Side-chain recognition between a minibinder and a RimI-like acetylase

The surface covered by the binder spanned helices, strands and loops of the target, a ribosomal protein S18 acetylase RimI-like enzyme from Pseudomonadota. It presented nonpolar methionine, isoleucine and phenylalanine side chains alongside polar and charged groups, several of them acidic. The binder was a helical miniprotein of 63 residues. All structures and outcomes described here were computed, and none came from an assay.

Target sequence: MPAEIRPALLSDIPAVFRVRTSVRENHLSIEQLSQMGITKEAVAEMIAASSCAWVAVVDYQVVGFSMIDIDEASLFAAFVLPAFAGRGLGRQLVSAAEAELFRHHSEIWLETGRETRAAGFYRSLGWGNEQDIGHLDIRLTKRRS

Starting binder sequence: LEGLTLPELLAILDRSPEGRKVKQRVYNKVFQGRAGDSFEEFARNLRRAVAETLRNVARNRRQ

In silico complex, binder last:
């Protein structure tokens, strides 16, 4: 079935949490997210305030999402359910996020783990200018072409 | 800041434009799974961020 990438709706928020809590890398539970202040209400406020989130939909199910912070020029979330990995969904989710960020900024950034699958993924999409930021984390940037 | 709950600390951040930016950075880090190695470490980091925000707001308003 072909995938759809589209802006997230408020009705997608439960699925965004389902995806976020189902990934193995950087796993967090619903309880951990809530204790740290990340609630459905907080995510709803983010989405209502700006064009900051996209979902990947397969067979009427949200299987991935991405989120940006426009003011900070950052991509801070990109997750795809493991069962749907390797289908180009992550690339499409990041592409949508980059397009919106580049409407506002000529240079954008993200942070991820050094020498991880995620870091290799972002480098393959043209993110570079790697900077060590401590705790085995790196910052990558990308400029508008 | 001692004795404040996490919701109370987050509410302090909502009181100024500077605080709202800090709150968003905290949320971004939590979403990434990079906000600390434990809940206790996260709580300490949040209190420090709130304290820094209050100092910055006070400095910016000083004549």
């Amino acid at each position: 079935m072909p995938a759809e990438i589209r802006p997230a709706l408020l009705s997608d928020i439960p699925a965004v949490f389902r995806v976020r809590t189902s990934v193995r890398e950087n796993h967090l539970s619903i309880e951990q997210l809530s204790q740290m202040g990340i609630t459905k209400e907080a995510v709803a406020e983010m989405i209502a305030a700006s064009s900051c989130a996209w979902v990947a939909v397969v067979d009427y199910q949200v299987v991935g999402f991405s989120m940006i912070d426009i003011d900070e020029a950052s991509l801070f979330a990109a997750f795809v359910l493991p069962a749907f990995a390797g289908r180009g969904l992550g690339r499409q989710l990041v592409s949508a996020a980059e397009a919106e960020l580049f409407r506002h900024h000529s240079e954008i950034w993200l942070e991820t783990g050094r020498e991880t699958r995620a870091a290799g993924f972002y480098r393959s999409l043209g993110w570079g200018n790697e900077q060590d930021i401590g705790h085995l984390d790196i910052r990558l940037t990308k400029r508008r072409s | 800041l001692e004795g404040l709950t996490l919701p109370e600390l987050l509410a302090i951040l909502d009181r100024s434009p500077e605080g709202r930016k800090v709150k968003q950075r905290v949320y971004n880090k939590v979403f990434q799974g990079r906000a600390g190695d434990s809940f206790e470490e996260f709580a300490r980091n949040l209190r420090r961020a709130v304290a820094e925000t209050l100092r910055n707001v006070a400095r910016n308003r000083r004549q």

Each trial made one change to the baseline, meaning the best binder up to that point, and was judged against it.

Trial 1. Following Leu6Val, predicted affinity rose greatly over that of the starting binder. In the binder's first helix, leucine had grazed target Gln35, and valine grazed both Gln35 and Met36. Binder Gln24 gained packing against target Met46, while binder Tyr27 lost a hydrogen bond to the backbone of target Gly37. The shorter side chain may have let the binder settle differently, although these contacts hardly explained so large a gain. The change was carried forward.

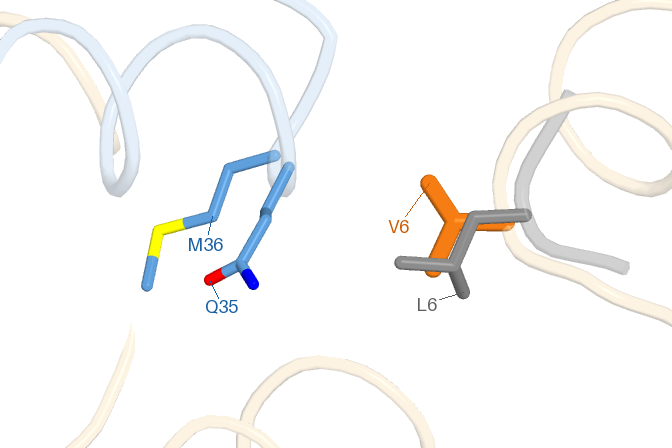
Leu6Val beside target Gln35 and Met36, with the old side chain in gray, the new one in orange and target residues in blue. Throughout, dashed lines are the polar contacts of just the one model drawn; the discussion ignores those that don't recur across predictions.

Trial 2. Introduced into the baseline, Phe39Leu roughly preserved predicted binding. Both side chains rested against target Gln35 from the binder's third helix, suggesting that this contact did not require a ring. Binder Phe31 lost its packing against target Arg20. The baseline kept Phe39.

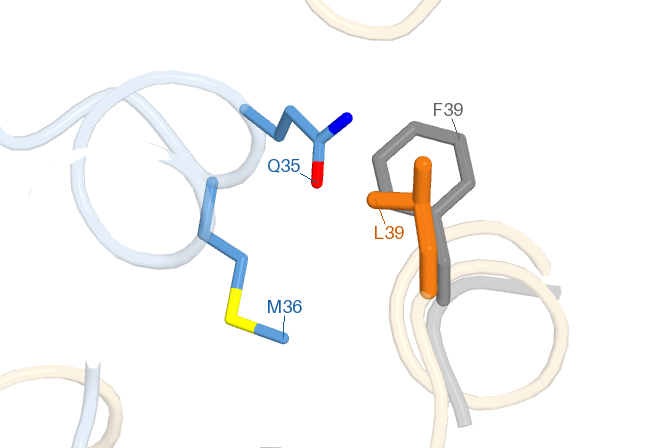
Phe39Leu with target Gln35 and Met36.

Trial 3. For Leu10Phe, the prediction was an improvement in affinity over the baseline. Leucine in the binder's first helix had only just reached target Met36 and Gly37, whereas phenylalanine packed against both. Glycine leaves the backbone accessible and methionine pairs well with aromatic rings, so the larger, flat side chain probably covered this patch better. The change entered the baseline.

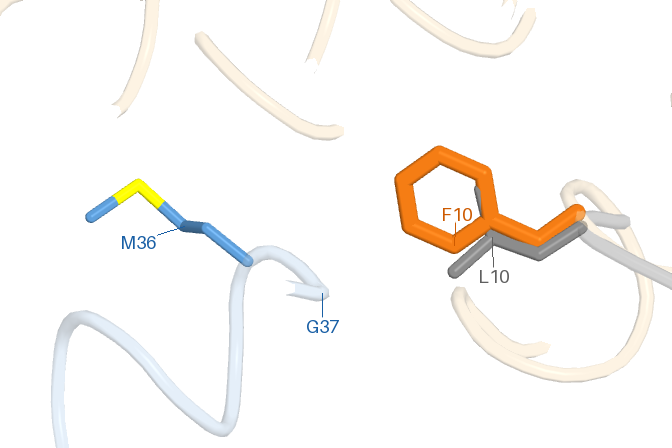
Leu10Phe with target Met36 and Gly37.

Trial 4. The model indicated that Phe42Leu greatly weakened the interface. Phenylalanine in the binder's third helix had lain against target Met36, but leucine met target Leu28 instead. New contacts elsewhere, including hydrogen bonds to target Asn26 and the Glu111 backbone, did not compensate. Loss of the pairing between ring and methionine was a plausible cause, and Phe42 stayed.

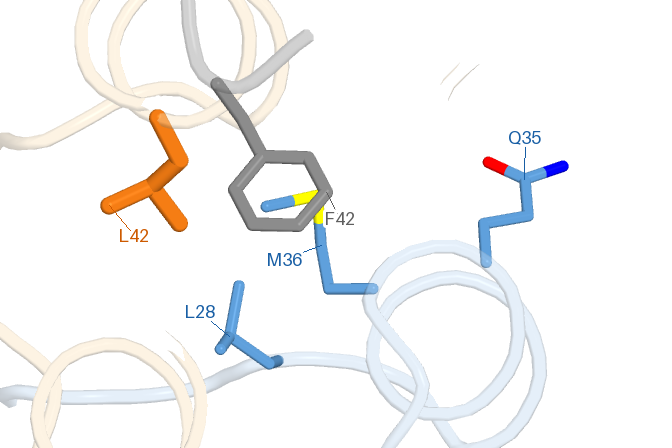
Phe42Leu with target Leu28, Gln35 and Met36.

Trial 5. Gln32Ala was classed as roughly neutral for predicted affinity. Glutamine in the binder's second helix had packed against target Phe76 and made a backbone hydrogen bond to target Asn26. Alanine only brushed these residues and target Arg20, which implied that the original contacts contributed little on balance. The change was not retained.

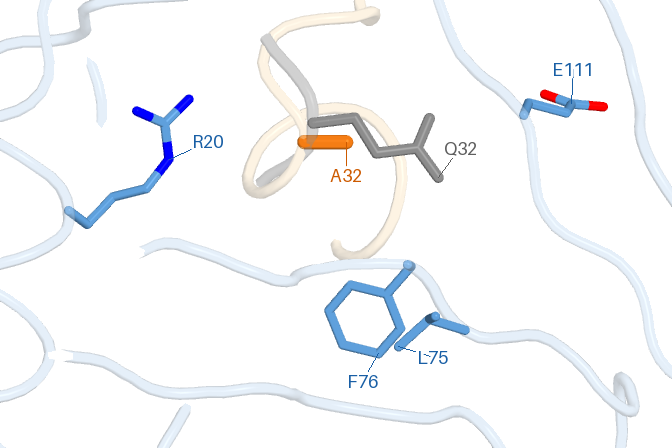
Gln32Ala with target Arg20, Leu75, Phe76 and Glu111.

Trial 6. After Phe42Ile, computed affinity fell far below the baseline. Isoleucine still met target Met36, but packing was lost between binder Arg25 and target Glu72, and between binder Phe31 and target Val43. A branched aliphatic group apparently could not stand in for the ring, even when it reached the same partner. The baseline was unchanged.

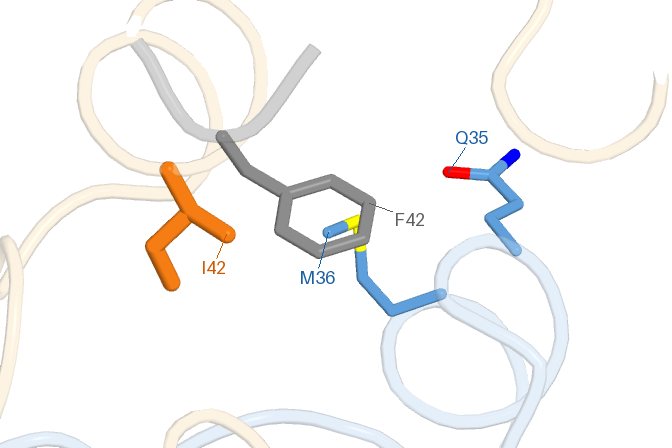
Phe42Ile with target Gln35 and Met36.

Trial 7. Placed in the baseline, Gln24Val loosened predicted binding severely. Glutamine in the binder's second helix had lightly touched target Met46, Asp69 and Phe76, whereas valine pressed a nonpolar group against the acidic Asp69 and Glu72. Binder Arg25 traded its salt bridge with target Glu72 for one with Glu111 and came near the like charge of target Arg139. Binder Phe10 also lost its packing against target Met36. This wider rearrangement probably contributed to the penalty, and the change was dropped.

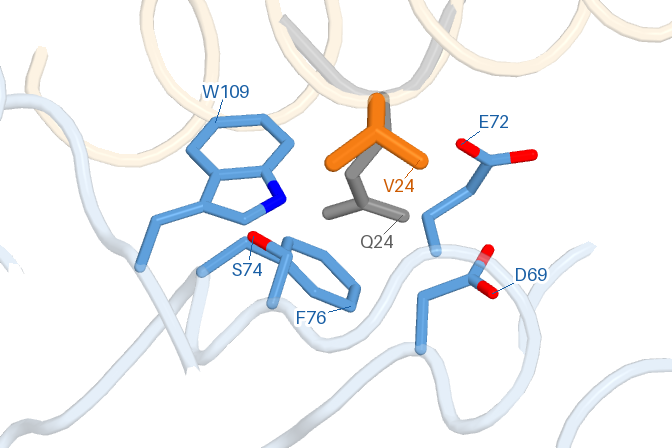
Gln24Val with target Asp69, Glu72, Phe76 and Trp109, the old binder laid onto the new pose.

Trial 8. The prediction for Gln24Tyr was a decline in affinity from the baseline. Tyrosine turned a light contact with target Met46 into firm packing. Binder Lys23 gained a salt bridge to target Glu45, and binder Gln32 a hydrogen bond to the backbone of target Phe76. These gains did not explain the decline, though both replacements at this position were consistent with a preference for a flexible polar side chain. Gln24 remained.

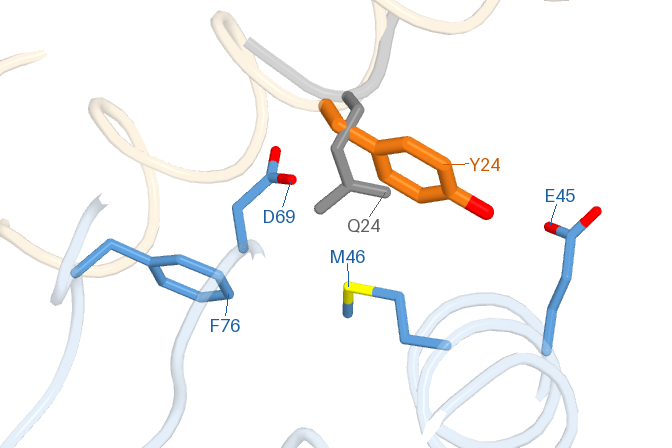
Gln24Tyr with target Glu45, Met46, Asp69 and Phe76.

Trial 9. In the model, Phe31Leu strengthened the interface. This residue of the binder's second helix kept its backbone hydrogen bond to target Arg20 and its packing against target Ile38 and Phe76. It gave up target Val43, Phe65 and Met67 and gained Met46. The smaller, more adaptable leucine may have fitted this nonpolar site with less strain. The change was carried forward.

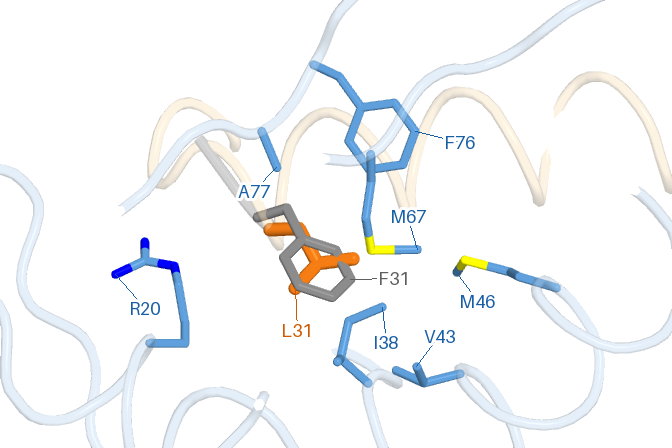
Phe31Leu with target Arg20, Ile38, Val43, Met46, Met67 and Phe76.

Trial 10. Arg34Trp was classed as reducing predicted affinity. From a binder loop, arginine had rested against target Thr112 and formed a salt bridge with Asp137. Tryptophan spread across target Glu111, Thr112, Ile133 and Asp137 but carried no charge. On this acidic patch, broader packing seemed a poor exchange for an ion pair. Arg34 was retained.

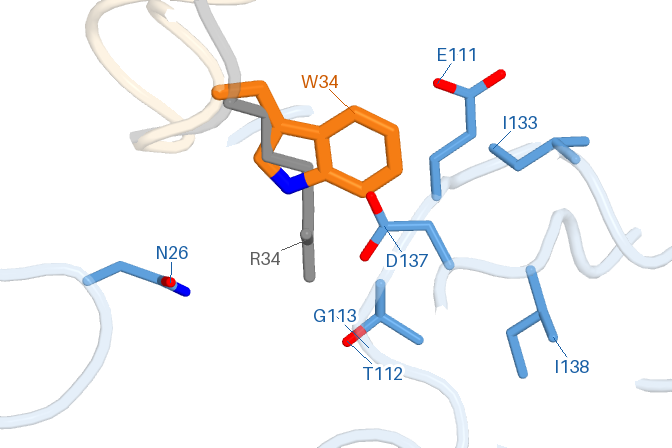
Arg34Trp with target Glu111, Thr112, Ile133 and Asp137.

Trial 11. With Phe42Arg, predicted affinity dropped steeply from the baseline. Arginine maintained contact with target Met36, but it put a charged side chain beside a nonpolar partner, probably a poorer match than the ring. Binder Lys29 also lost its salt bridge to target Glu111. The change was discarded.

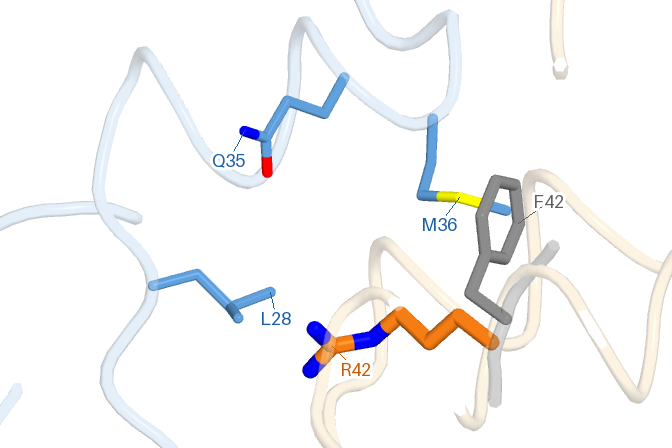
Phe42Arg with target Leu28, Gln35 and Met36.

Trial 12. Built into the baseline, Phe42Trp loosened predicted binding. Tryptophan lay against target Met36 as phenylalanine had, and binder Phe39 joined it there. The penalty was milder than those of leucine, isoleucine and arginine, suggesting that an aromatic face helped but that the bulkier indole fitted less well. Phe42 stayed.

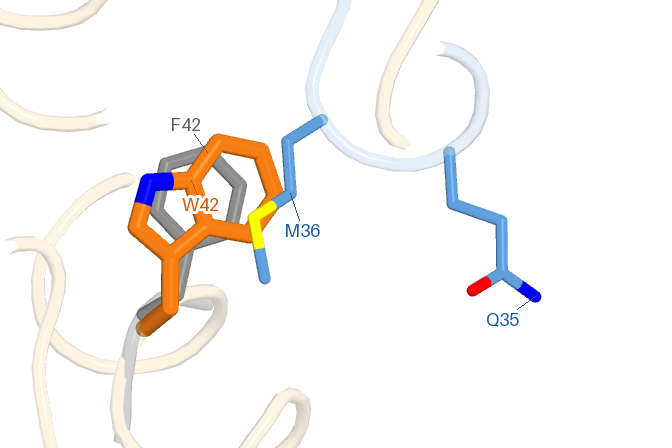
Phe42Trp with target Gln35 and Met36.

Trial 13. For Phe42Val, the prediction was a large decline in affinity. The variant could not be placed reliably on the target, so its contacts could not be interpreted. Valine presumably offered too little reach and flat surface to replace the ring against target Met36. The baseline stood.

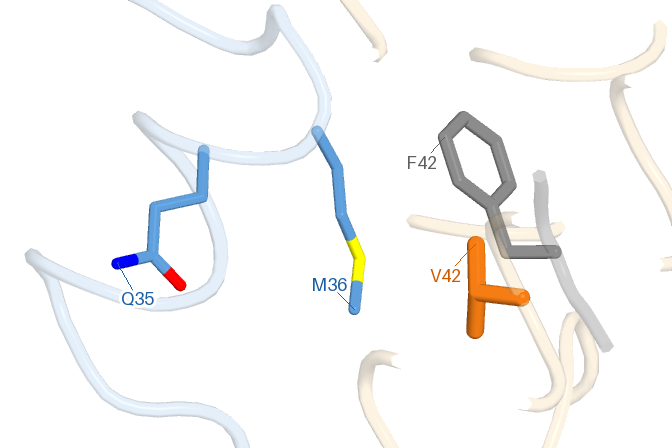
Phe42Val with target Gln35 and Met36.

Trial 14. According to the model, Gln32Ala, now made beside binder Leu31, left the interface about as strong as before. Packing against target Phe76 gave way to glancing contacts with target Arg20, Asn26, Phe76 and Phe79, while binder Leu31 reached target Met67. The glutamine side chain again appeared dispensable, but the baseline kept it.

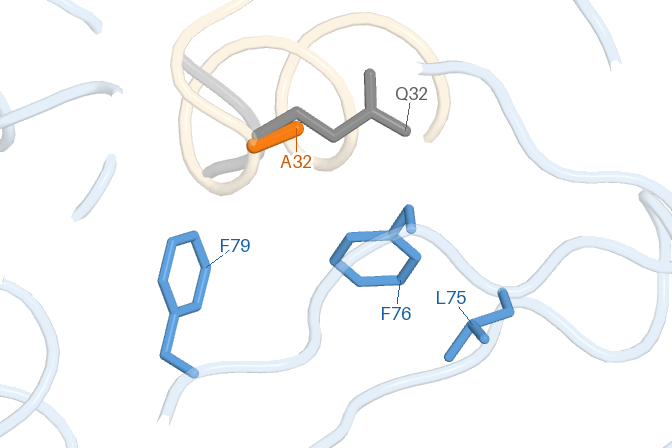
Gln32Ala with target Leu75, Phe76 and Phe79.

Trial 15. Val6Tyr was classed as strongly reducing predicted affinity. Tyrosine packed against target Gln35, which valine had only grazed, so lost contact was not an evident cause. Since valine had also far outperformed leucine, bulk at this position may have hindered the seating of the binder's first helix. Val6 was kept.

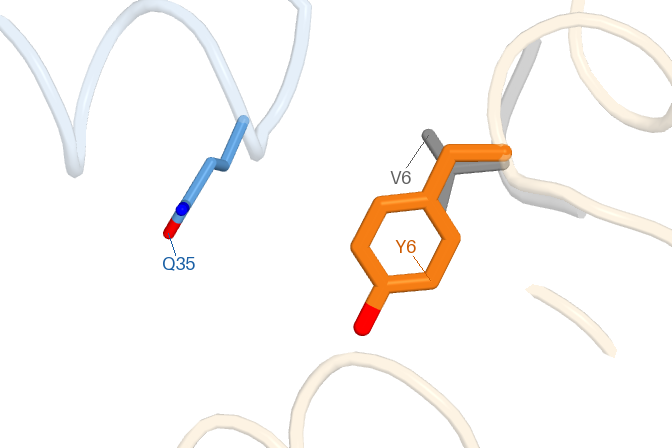
Val6Tyr with target Gln35.

Trial 16. Following Arg25Asn, computed affinity stayed near the baseline. Arginine in the binder's second helix had packed against target Glu72 and formed a salt bridge with it, whereas asparagine only skimmed target Asp69 and Glu72. The ion pair may have done little more than repay the cost of removing water from its charges. The change was not adopted.

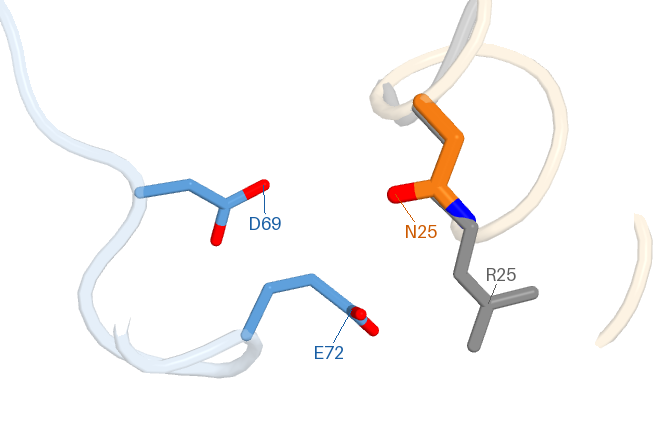
Arg25Asn with target Asp69 and Glu72.

Trial 17. Introduced into the baseline, Val30Tyr greatly loosened predicted binding. Valine in the binder's second helix had nestled against target Met36 and Ile38, and the variant yielded no dependable bound arrangement. A long ring with a polar tip was probably too large for this nonpolar site. Val30 remained.

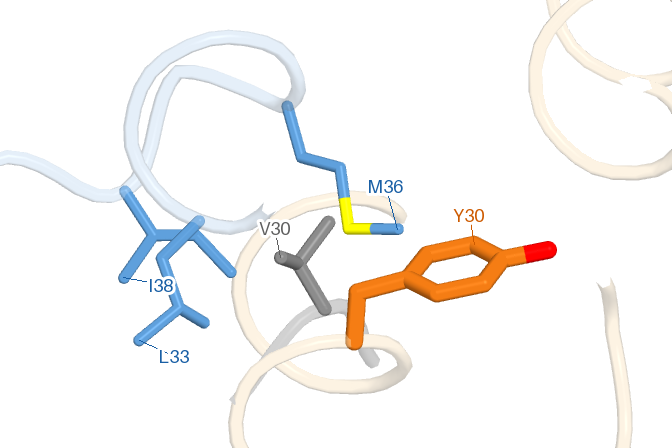
Val30Tyr with target Leu33, Met36 and Ile38.

Trial 18. The predicted affinity of Thr5Ser showed no real departure from the baseline. Neither side chain made lasting contact with the target from this binder loop, so removing a methyl group presumably mattered little. The baseline kept Thr5.

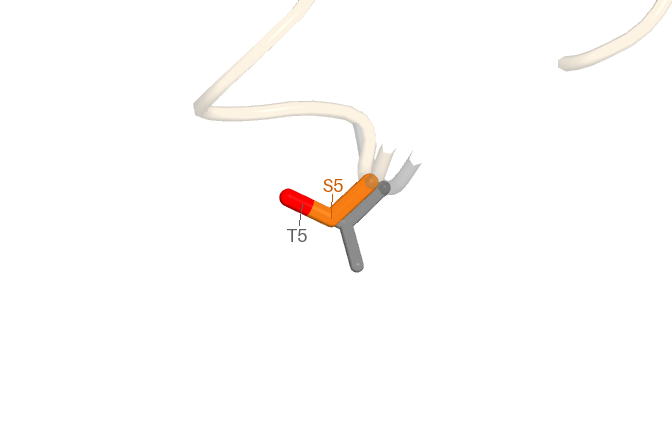
Thr5Ser, with no target residue close enough to be drawn.

Trial 19. The model indicated that Phe42Ile, repeated in the baseline containing Leu31, greatly weakened the interface. Phenylalanine had packed against target Met36, but this time the isoleucine variant had no trustworthy placement. The result supported the inferred need for a ring at this position, and the change was dropped.

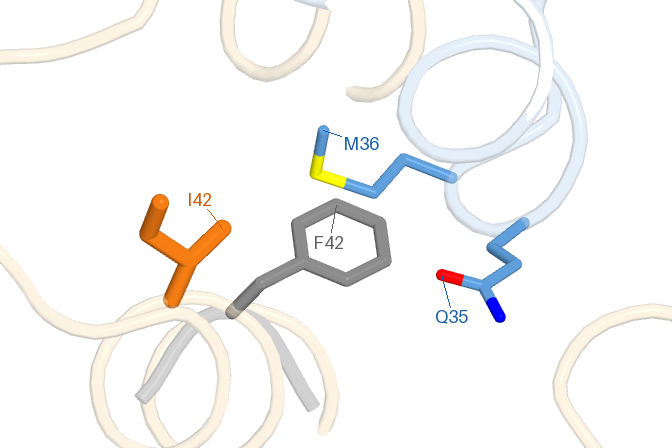
Phe42Ile with target Gln35 and Met36, the variant laid onto the earlier design's pose.

The highest-ranked variant in the series combined Leu6Val, Leu10Phe and Phe31Leu. It was predicted to bind far better than the starting design, and its interface was modelled with confidence.

Final binder sequence: LEGLTVPELFAILDRSPEGRKVKQRVYNKVLQGRAGDSFEEFARNLRRAVAETLRNVARNRRQ

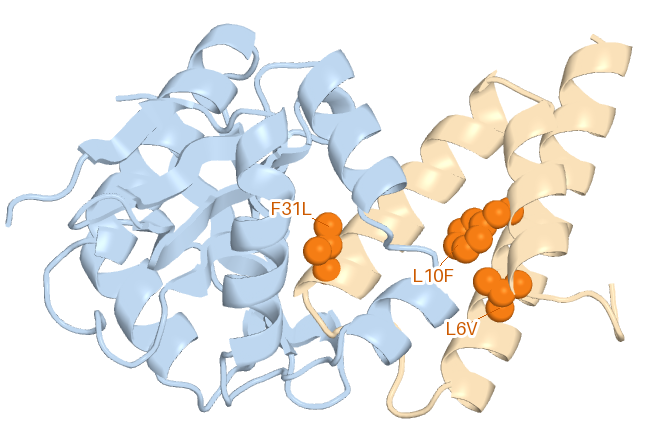
The whole final complex, with the target in pale blue, the binder in pale orange and the side chains that differ from the start as orange spheres.

The predictions favored a closely fitted nonpolar cover over target Met36, Gly37 and Ile38. On the binder, this meant phenylalanine at positions 10 and 42, compact valine at positions 6 and 30, and leucine at position 31, which extended the packing to target Met46 and Phe76. Binder Tyr27 lay on the same surface but was never varied.

Among the polar positions, the predictions favored glutamine at binder position 24 and arginine at position 34, opposite target Asp137. Binder Asn28 and Lys29 paired with target Asp69 and Glu111, respectively, although neither was tested directly. Binder positions 5, 25, 32 and 39 tolerated the smaller side chains tried. The changes to avoid, on this computed evidence, were replacing binder Phe42, putting a bulky ring at position 6 or 30, placing valine or tyrosine at position 24, and trading the charge at position 34 for aromatic bulk.